# Shaping an antibody against a bacterial hexapeptide-repeat protein

Our target is a transferase hexapeptide (six repeat-containing) protein from Flavobacterium urumqiense.

Target sequence: MVLDRLLFIIYGVELMSFSVNVKHLSMTHPGGVLLGGNGIYSEGRVVIMSGVKFGGKSPSDPLYKEKHQIQRVFELGDNVVIGTSSVVLGPITICDNVTIAAMSLVNKSITEPGIYAGIPAKKLSDKITYEWL

Starting antibody Fv, numbered sequentially along each chain, with VH or VL marking its residues throughout: VH: EVQLQQSGADLVKPGASVKLSCTASGFTYDEYLMHWVKQRPEQGLEWIGRIDMEEGNTKYDPKFQGKATITTDTSSNTAYLQLSSLTSEDTAVYYCASTPIVLPGSMNYWGQGTSVTVSS VL: DIQMTQSPASLSASVGETVTITCRASGNIHDYLAWYQQKQGKSPQLLVYSGSVLADGVPSRFSGSGSGTQYSLKINSLQPEDFGSYYCQHGRIDSSTFGGGTKLEIK

The predicted pose of the binder on its target:
Amino acid sequence: MVLDRLLFIIYGVELMSFSVNVKHLSMTHPGGVLLGGNGIYSEGRVVIMSGVKFGGKSPSDPLYKEKHQIQRVFELGDNVVIGTSSVVLGPITICDNVTIAAMSLVNKSITEPGIYAGIPAKKLSDKITYEWL
Amino acid sequence: EVQLQQSGADLVKPGASVKLSCTASGFTYDEYLMHWVKQRPEQGLEWIGRIDMEEGNTKYDPKFQGKATITTDTSSNTAYLQLSSLTSEDTAVYYCASTPIVLPGSMNYWGQGTSVTVSS
Amino acid sequence: DIQMTQSPASLSASVGETVTITCRASGNIHDYLAWYQQKQGKSPQLLVYSGSVLADGVPSRFSGSGSGTQYSLKINSLQPEDFGSYYCQHGRIDSSTFGGGTKLEIK
């Protein structure tokens, strides 16, 4: 609670720490990041760049209630990088080894590693990057 | 209302191939995996592999690499399991099972199973 | 490369008893654990997902618990329809592994 308020004051990051369960979270430039209370889960390494927003498609979306109950509306794999000012709409699953380029809309689950970009995001390449970790 | 309907039983000779089908209906979501699971008589469950029903990418258990090929026909919501170079070890019931991608890890719906018997 | 060890392999119990089946993983599986019931001659049916969440339509006498590497399925007040085989399973989107199974028989 106190730490959540300090993060907002110091960095402009809106989060509810009870809903964030990421083993290794990196936010080197966290300004404008919205994590919310829907539940963001990863057992691995996640990089969230500045201005990234995690939002909901709709509370009536299939399986939203089930995912919210377990606090995993956003399920992210290991080595997931979400580029500056991208929007991720849940409920969603992103597999291991995915890089989302800046200013992308991720509105569908990703089950194949690679680099994704655009509005909506599409796969650009099979390349797996580790440079942001 | 969700149904996974599998093709009928097969009796086949060693060395042949067989292609099983699993047709899905009644889902309220479009992002799901279809798994194939083997169960030999009086034995447990063995995972063969899965396919992303929209994107078509596959993953296999190493034990089934080269034995099994999983494909999909997205227009008919049908997944296929092809088993090649059949031996008596392939005699089993084969199930299809679905996993919603946004709630990964569990197989929420199962087909009725297809019995494959390999006899000489 | 996660291996699942399920115990016991078989279990005899009477109607009305409470039983517990255990599944141990070779590494942390982060609640990616499901339980299935398979009655003789039938397909498996999902009982529990995410370690502890009951699937729709599953009676409340079933409960899942555990974390990390050890998970349990508890069946309170056994009913005649509960006898059959039970399997744990771990997986996400790229692979899946089943436990060896537990045959629950009437005493």

Every structure here, and the effect of every swap, is inferred from a model's predictions rather than measured.

## Mutant 1

We begin with VH Thr99Ala and Pro104Arg. The threonine has no steady contact, while the proline rests against the target's Glu75. The binder bearing both is predicted to underperform the parent sequence, our best design so far, so we drop them.

The arginine forms a salt bridge with Glu75, but VH Ile101 loses its backbone hydrogen bond to Thr93, and VH Leu103 leaves Lys67. The new charge pair may come at the cost of the loop's fit.

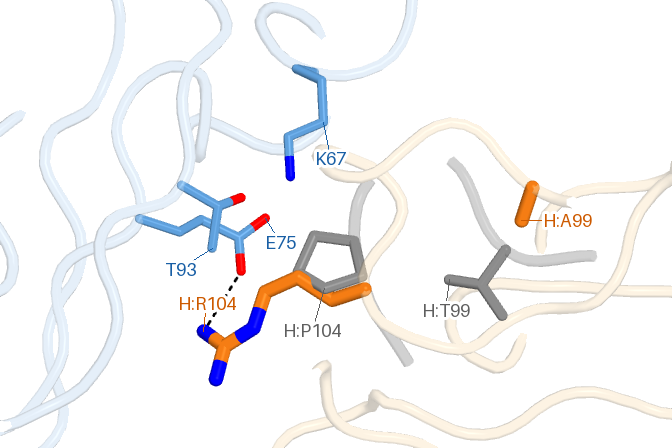
VH Pro104Arg and Thr99Ala near the target's Lys67, Glu75 and Thr93, with old side chains gray, new ones orange and target residues blue. Throughout, dashed lines are the polar contacts of just the one model drawn; the text follows the consensus of the predictions, so the two can differ.

## Mutant 2

Next come VH Leu103Tyr, VL Tyr49Leu and VL Arg92Gly. The leucine lies against Leu63 and Lys67, and the tyrosine grazes Glu66. The arginine pairs with Glu43 and Asp96 and hydrogen-bonds to Ile94's backbone. The predicted hold on the target? Much looser.

The model cannot place this binder reliably, so we have no contacts to read. Stripping an arginine from an acidic patch is one plausible cause.

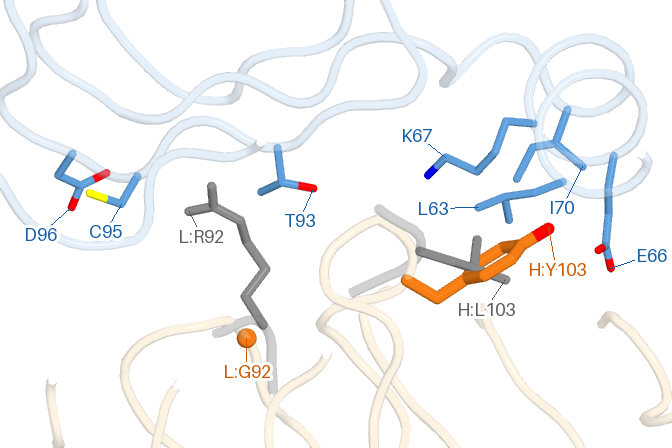
VH Leu103Tyr and VL Arg92Gly, with the target's Leu63, Lys67 and Asp96.

## Mutant 3

Now take VH Asn57Gln, VL Ser50Phe and VL Ile93Phe. The asparagine hydrogen-bonds to Thr111 and touches Glu112, the serine meets Ile70, and the isoleucine sits against Thr93, Cys95 and Thr111. Our model estimates that these swaps diminish binding.

Both phenylalanines merely keep the old partners, while the glutamine retains only Glu112. Its extra length probably misplaces the amide for bonding to Thr111.

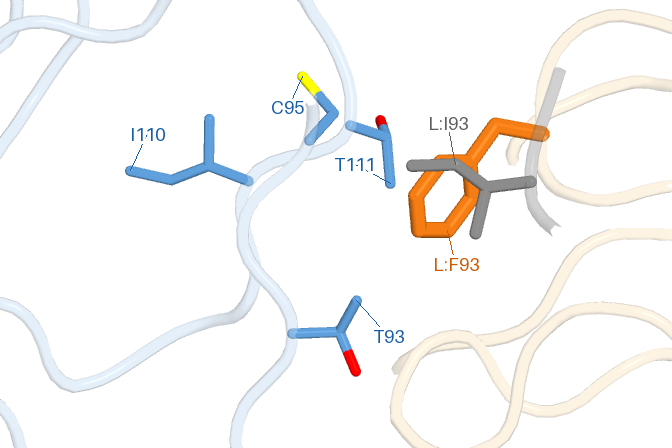
VL Ile93Phe beside the target's Thr93, Cys95 and Thr111.

## Mutant 4

Here we combine VH Ile101Val, at a residue contacting Thr93, Ser109 and Thr111, with VL Arg92Phe, at the arginine facing Glu43 and Asp96. Binding is expected to decrease relative to the parent sequence.

The valine preserves its contacts, but the phenylalanine trades salt bridges and a hydrogen bond for packing on Thr93. VL Asp94 also ends up near the target's Asp96. We may have exchanged attraction for repulsion.

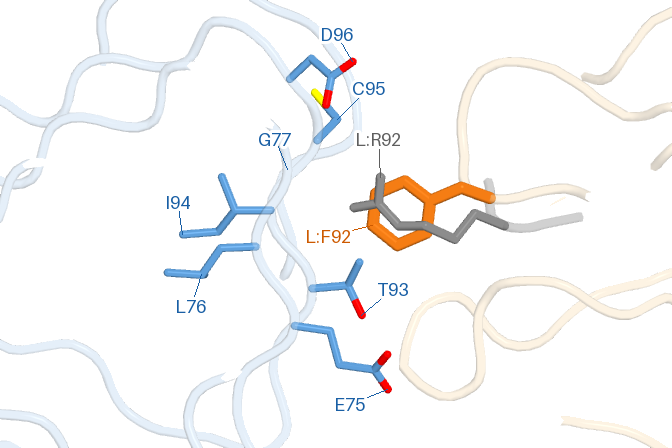
VL Arg92Phe near the target's Thr93, Ile94 and Asp96.

## Mutant 5

Consider VH Tyr29Leu, VH Val102His and VL Tyr49Lys. The VH tyrosine covers Pro62 and Leu63, and the VL tyrosine brushes Glu66. The valine nestles against Leu63 and Pro91, its backbone bonded to Lys67. This mutant is predicted to fall short of the parent sequence.

The histidine adds Ile92 and the lysine pairs with Glu66, but the leucine loses touch and VL Arg92 releases Asp96. Those losses, or a polar ring in a greasy patch, may outweigh the gains.

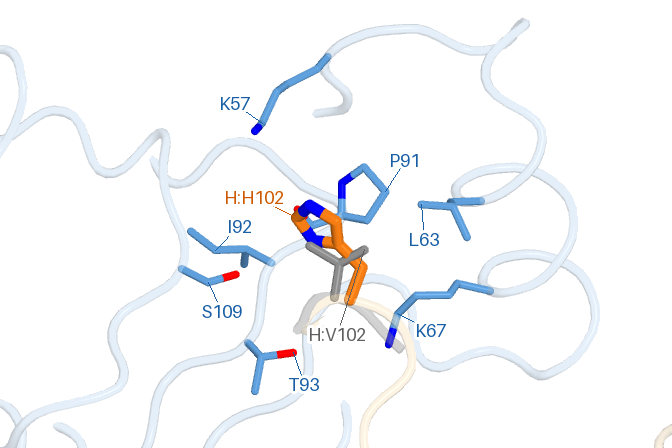
VH Val102His among the target's Leu63, Pro91 and Ile92.

## Mutant 6

The swaps are VH Glu31His and Pro104Leu. The glutamate touches Lys108 and hydrogen-bonds to Ser109, and the proline meets Glu75. The modelled grip is looser.

The leucine reaches Thr93 as well as Glu75. The histidine stays in contact but gives up the hydrogen bonds, and VH Asn57 loses a bond to Thr111. Weakened polar contacts along this target loop are a likely cost.

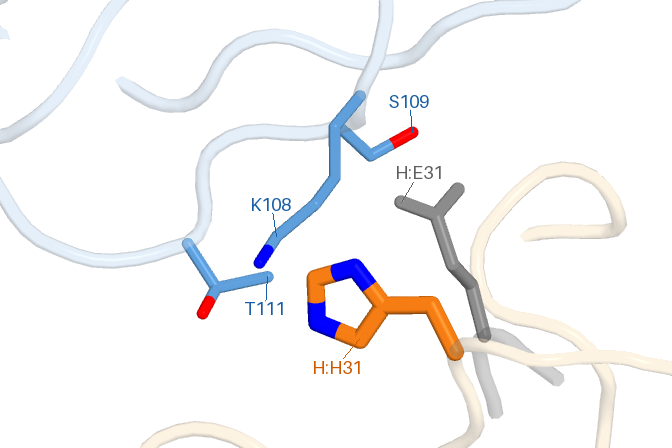
VH Glu31His beside the target's Lys108, Ser109 and Thr111.

## Mutant 7

We turn to VH Glu54Asp, VH Val102Ser and VL Ile93Gln. The glutamate pairs with Lys108, the valine contacts Leu63, Lys67 and Pro91, and the isoleucine spans Thr93, Cys95 and Thr111. The model estimates that binding weakens.

The aspartate keeps the salt bridge. However, the serine loses Leu63 while picking up Ile92, and the glutamine holds only Thr111. Both sites seem to prefer nonpolar packing.

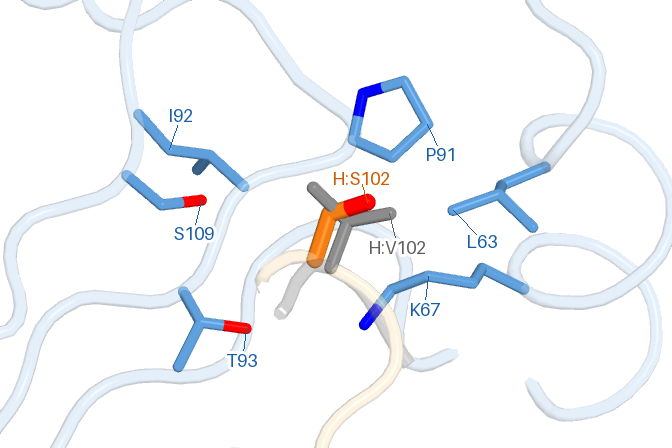
VH Val102Ser near the target's Leu63, Pro91 and Ile92.

## Mutant 8

Now we try VH Pro104Leu, VH Asn108Arg and VL Ile93Leu. The proline touches Glu75, the asparagine has no steady partner, and the isoleucine meets Thr93, Cys95 and Thr111. Binding is expected to increase, and this becomes the parent sequence.

The arginine forms a salt bridge with Glu66, which also gains a hydrogen bond from VL Tyr49. VH Leu104 adds Thr93, while VL Leu93 lets go of Thr111. Since Pro104Leu also appeared in mutant 6, engaging Glu66 is an appealing explanation, though no swap is isolated.

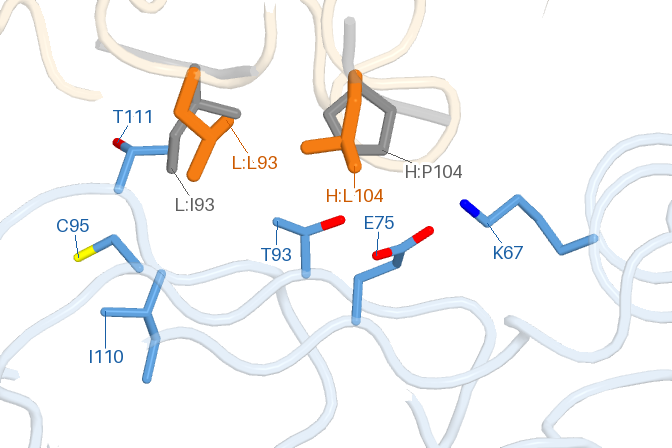
VL Ile93Leu and VH Pro104Leu, with the target's Glu75, Thr93 and Cys95.

## Mutant 9

Next are VH Val102Thr, VL Tyr49Thr and VL Ser50Leu. The valine now packs against Leu63, Pro91 and Ile92, the tyrosine bonds to Glu66, and the serine touches Ile70. This binder is predicted to underperform the parent sequence badly.

VH Thr102 loses Leu63, just as serine did. VL Thr49 appears too short to reach Glu66, and VL Leu50 meets Arg72 instead of Ile70. Loosening all along this target helix probably explains the drop.

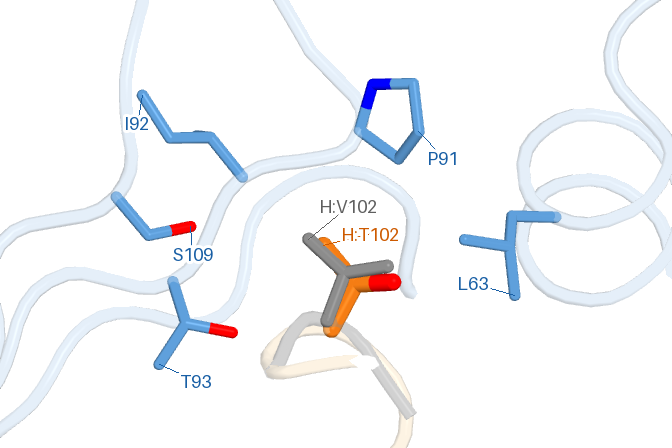
VH Val102Thr near the target's Leu63, Pro91 and Ile92.

## Mutant 10

Take VH Thr28Asp and Leu104Tyr. The threonine makes no lasting contact, and the leucine rests on Glu75 and Thr93. The predicted hold is tighter, so we carry both forward.

The aspartate also stays clear of the target. The tyrosine keeps both packing partners and adds a hydrogen bond to Glu75. A ring tipped with a hydroxyl can do both jobs, making it the likelier contributor.

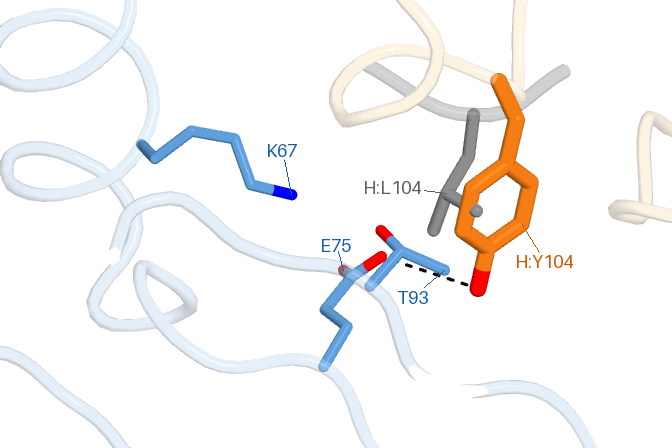
VH Leu104Tyr with the target's Lys67, Glu75 and Thr93.

## Mutant 11

These swaps are all in VL: Tyr32Leu, Tyr49Trp and Leu93Arg. Tyr32 packs against the target's Tyr41 and hydrogen-bonds to Glu75, Tyr49 bonds to Glu66, and Leu93 touches Cys95 and Thr111. Our model estimates that binding falls sharply.

VL Leu32 only skims Glu43 and Arg72, and the tryptophan packs on Glu66 and Ile70 without a hydrogen bond. The arginine bonds to Thr93 and Glu75's backbone, but that apparently cannot offset losing both tyrosines.

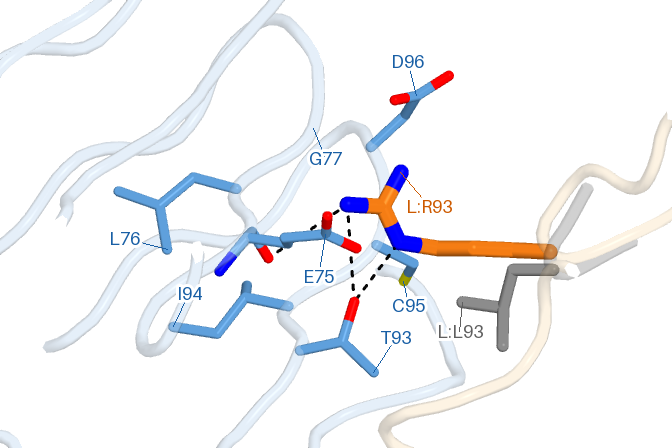
VL Leu93Arg near the target's Glu75, Thr93 and Cys95.

## Mutant 12

In VH, we try Glu31Trp, Leu103Arg and Tyr104Arg. The glutamate now only grazes Asn107, Lys108 and Ser109, the leucine lies on Leu63 and Lys67, and the tyrosine holds Glu75 and Thr93. Binding is expected to drop far below that of the parent sequence.

No dependable complex emerges, so the cause is uncertain. An arginine at VH 103 might suit neither oily Leu63 nor positive Lys67.

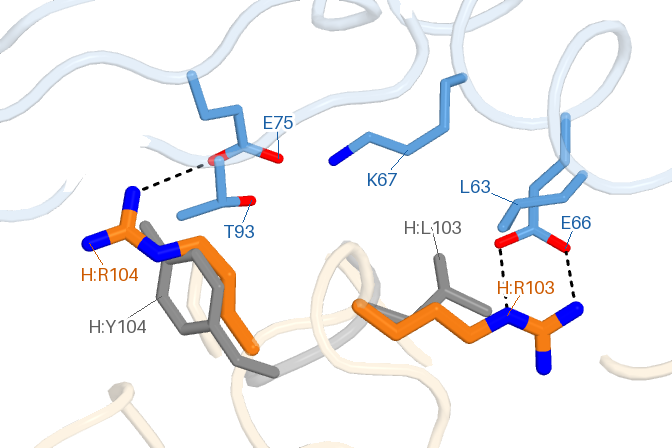
VH Tyr104Arg and Leu103Arg, with the target's Leu63, Lys67 and Glu75.

## Mutant 13

Here are VH Val102Pro, VH Tyr104Leu and VL His30Tyr. The valine contacts Leu63, Lys67, Pro91 and Ile92, the tyrosine bonds to Glu75, and the histidine meets Glu43 and Arg72. The mutant is predicted to trail the parent sequence.

The proline and the new tyrosine reproduce the old contacts, but the leucine cannot hydrogen-bond to Glu75. That fits our reading of mutant 10, though the other swaps may contribute.

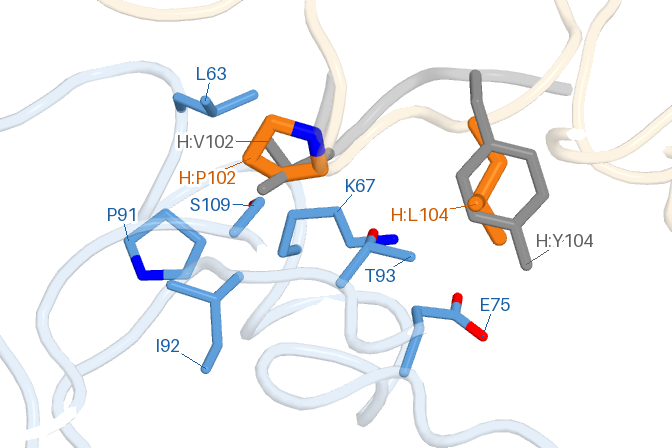
VH Val102Pro and Tyr104Leu, with the target's Leu63, Glu75 and Pro91.

## Mutant 14

Now consider VH Glu31Leu, VL Tyr32Pro and VL Val53Ile. The glutamate brushes the loop around Lys108, the tyrosine engages Tyr41 and Glu75, and the valine skims Gln69 and Ile70. The computed grip is far looser.

The leucine packs on Lys108 and the isoleucine changes little, but the proline retains only a faint contact with Arg72. The missing ring and hydroxyl are the likeliest cause.

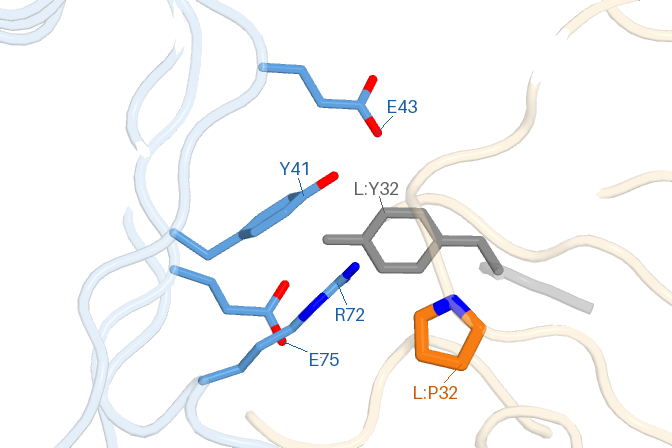
VL Tyr32Pro near the target's Tyr41, Arg72 and Glu75.

## Mutant 15

This is a single swap, VL Asp94Asn, at a residue with no steady target contact. Our model estimates that it boosts binding, and it joins the parent sequence.

The asparagine has no steady partner either, so contacts do not explain the gain. Recall, though, how the aspartate approached the target's Asp96 in mutant 4. Removing its charge may ease repulsion.

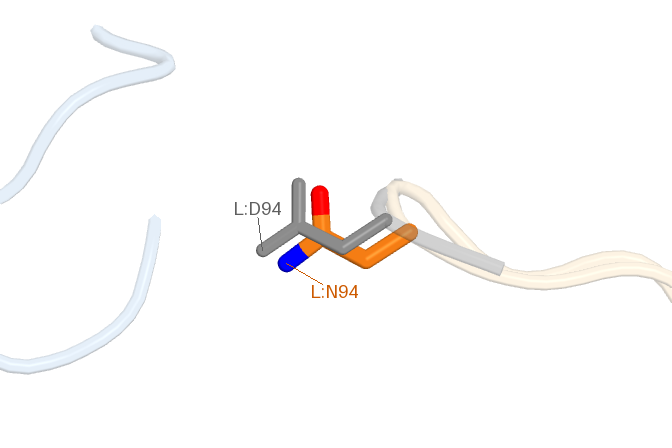
VL Asp94Asn, with no target residue close enough to be drawn.

## Mutant 16

We combine VH Glu54Asp, VH Arg108His and VL Tyr32Met. The glutamate pairs with Lys108, the arginine with Glu66, and the tyrosine holds Tyr41 and Glu75. Binding is expected to decrease steeply.

The aspartate again keeps its salt bridge. The shorter, mostly neutral histidine loses Glu66, and the methionine scarcely reaches Arg72 and Glu75. Both losses probably matter.

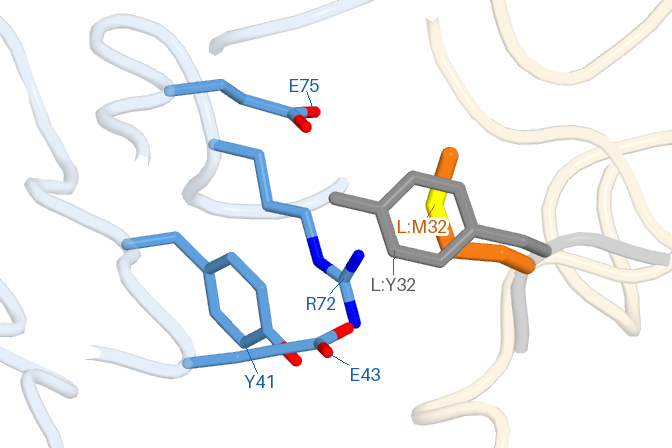
VL Tyr32Met near the target's Tyr41, Arg72 and Glu75.

## Mutant 17

In VL, we try Tyr49Lys and Val53Gln. The tyrosine hydrogen-bonds to Glu66, and the valine lightly touches Gln69 and Ile70. This binder is predicted to perform about like the parent sequence, which we keep.

The lysine forms a salt bridge with Glu66. The glutamine bonds to Gln69 and Glu66's backbone and packs on Ile70. Perhaps these new polar contacts merely replace bonds to water.

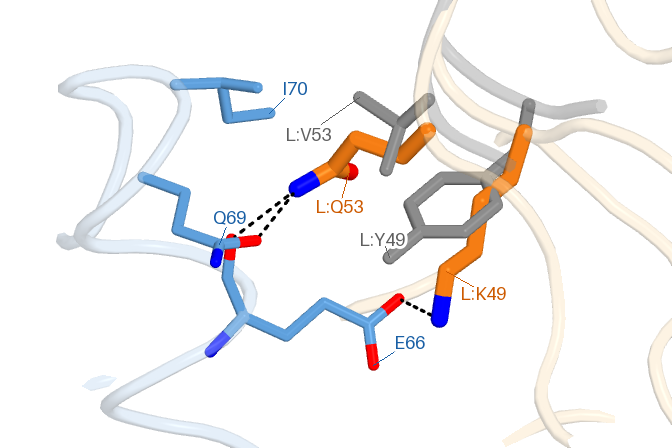
VL Val53Gln and Tyr49Lys, with the target's Glu66, Gln69 and Ile70.

## What this target wants

The best design is mutant 15, predicted to bind far better than the start, with a confidently modelled interface. It carries VH Thr28Asp, Pro104Tyr and Asn108Arg, plus VL Ile93Leu and Asp94Asn.

Final sequence: VH: EVQLQQSGADLVKPGASVKLSCTASGFDYDEYLMHWVKQRPEQGLEWIGRIDMEEGNTKYDPKFQGKATITTDTSSNTAYLQLSSLTSEDTAVYYCASTPIVLYGSMRYWGQGTSVTVSS VL: DIQMTQSPASLSASVGETVTITCRASGNIHDYLAWYQQKQGKSPQLLVYSGSVLADGVPSRFSGSGSGTQYSLKINSLQPEDFGSYYCQHGRLNSSTFGGGTKLEIK

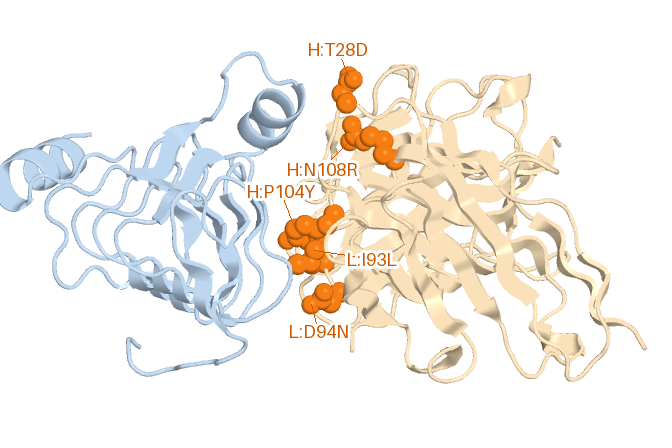
The final complex, with the target pale blue, the binder pale orange and side chains changed from the start as orange spheres.

The predictions favor a nonpolar center: VH Val102 and Leu103 on the patch around the target's Leu63, supported by VH Tyr29 and Pro100, with VH Ile101 against Ser109 and Thr111, and VL Leu93 against Cys95.

Around it, they favor partners for the target's acids. VL Tyr32 and VH Tyr104 supply rings and hydroxyls to Glu75, VH Arg108 and VL Tyr49 hold Glu66, and VL Arg92 pairs with Glu43. On the loop from Lys108 to Thr111, they favor an acid at VH 54 and hydrogen bonds from VH Glu31, Asp52 and Asn57.

They argue against a negative charge at VL 94, polar side chains at VH 102, and above all replacing VL Tyr32, which always accompanied a large predicted loss. Only the preference at VL 94 rests on an isolated swap; the rest are inferred from combinations and modelled contacts.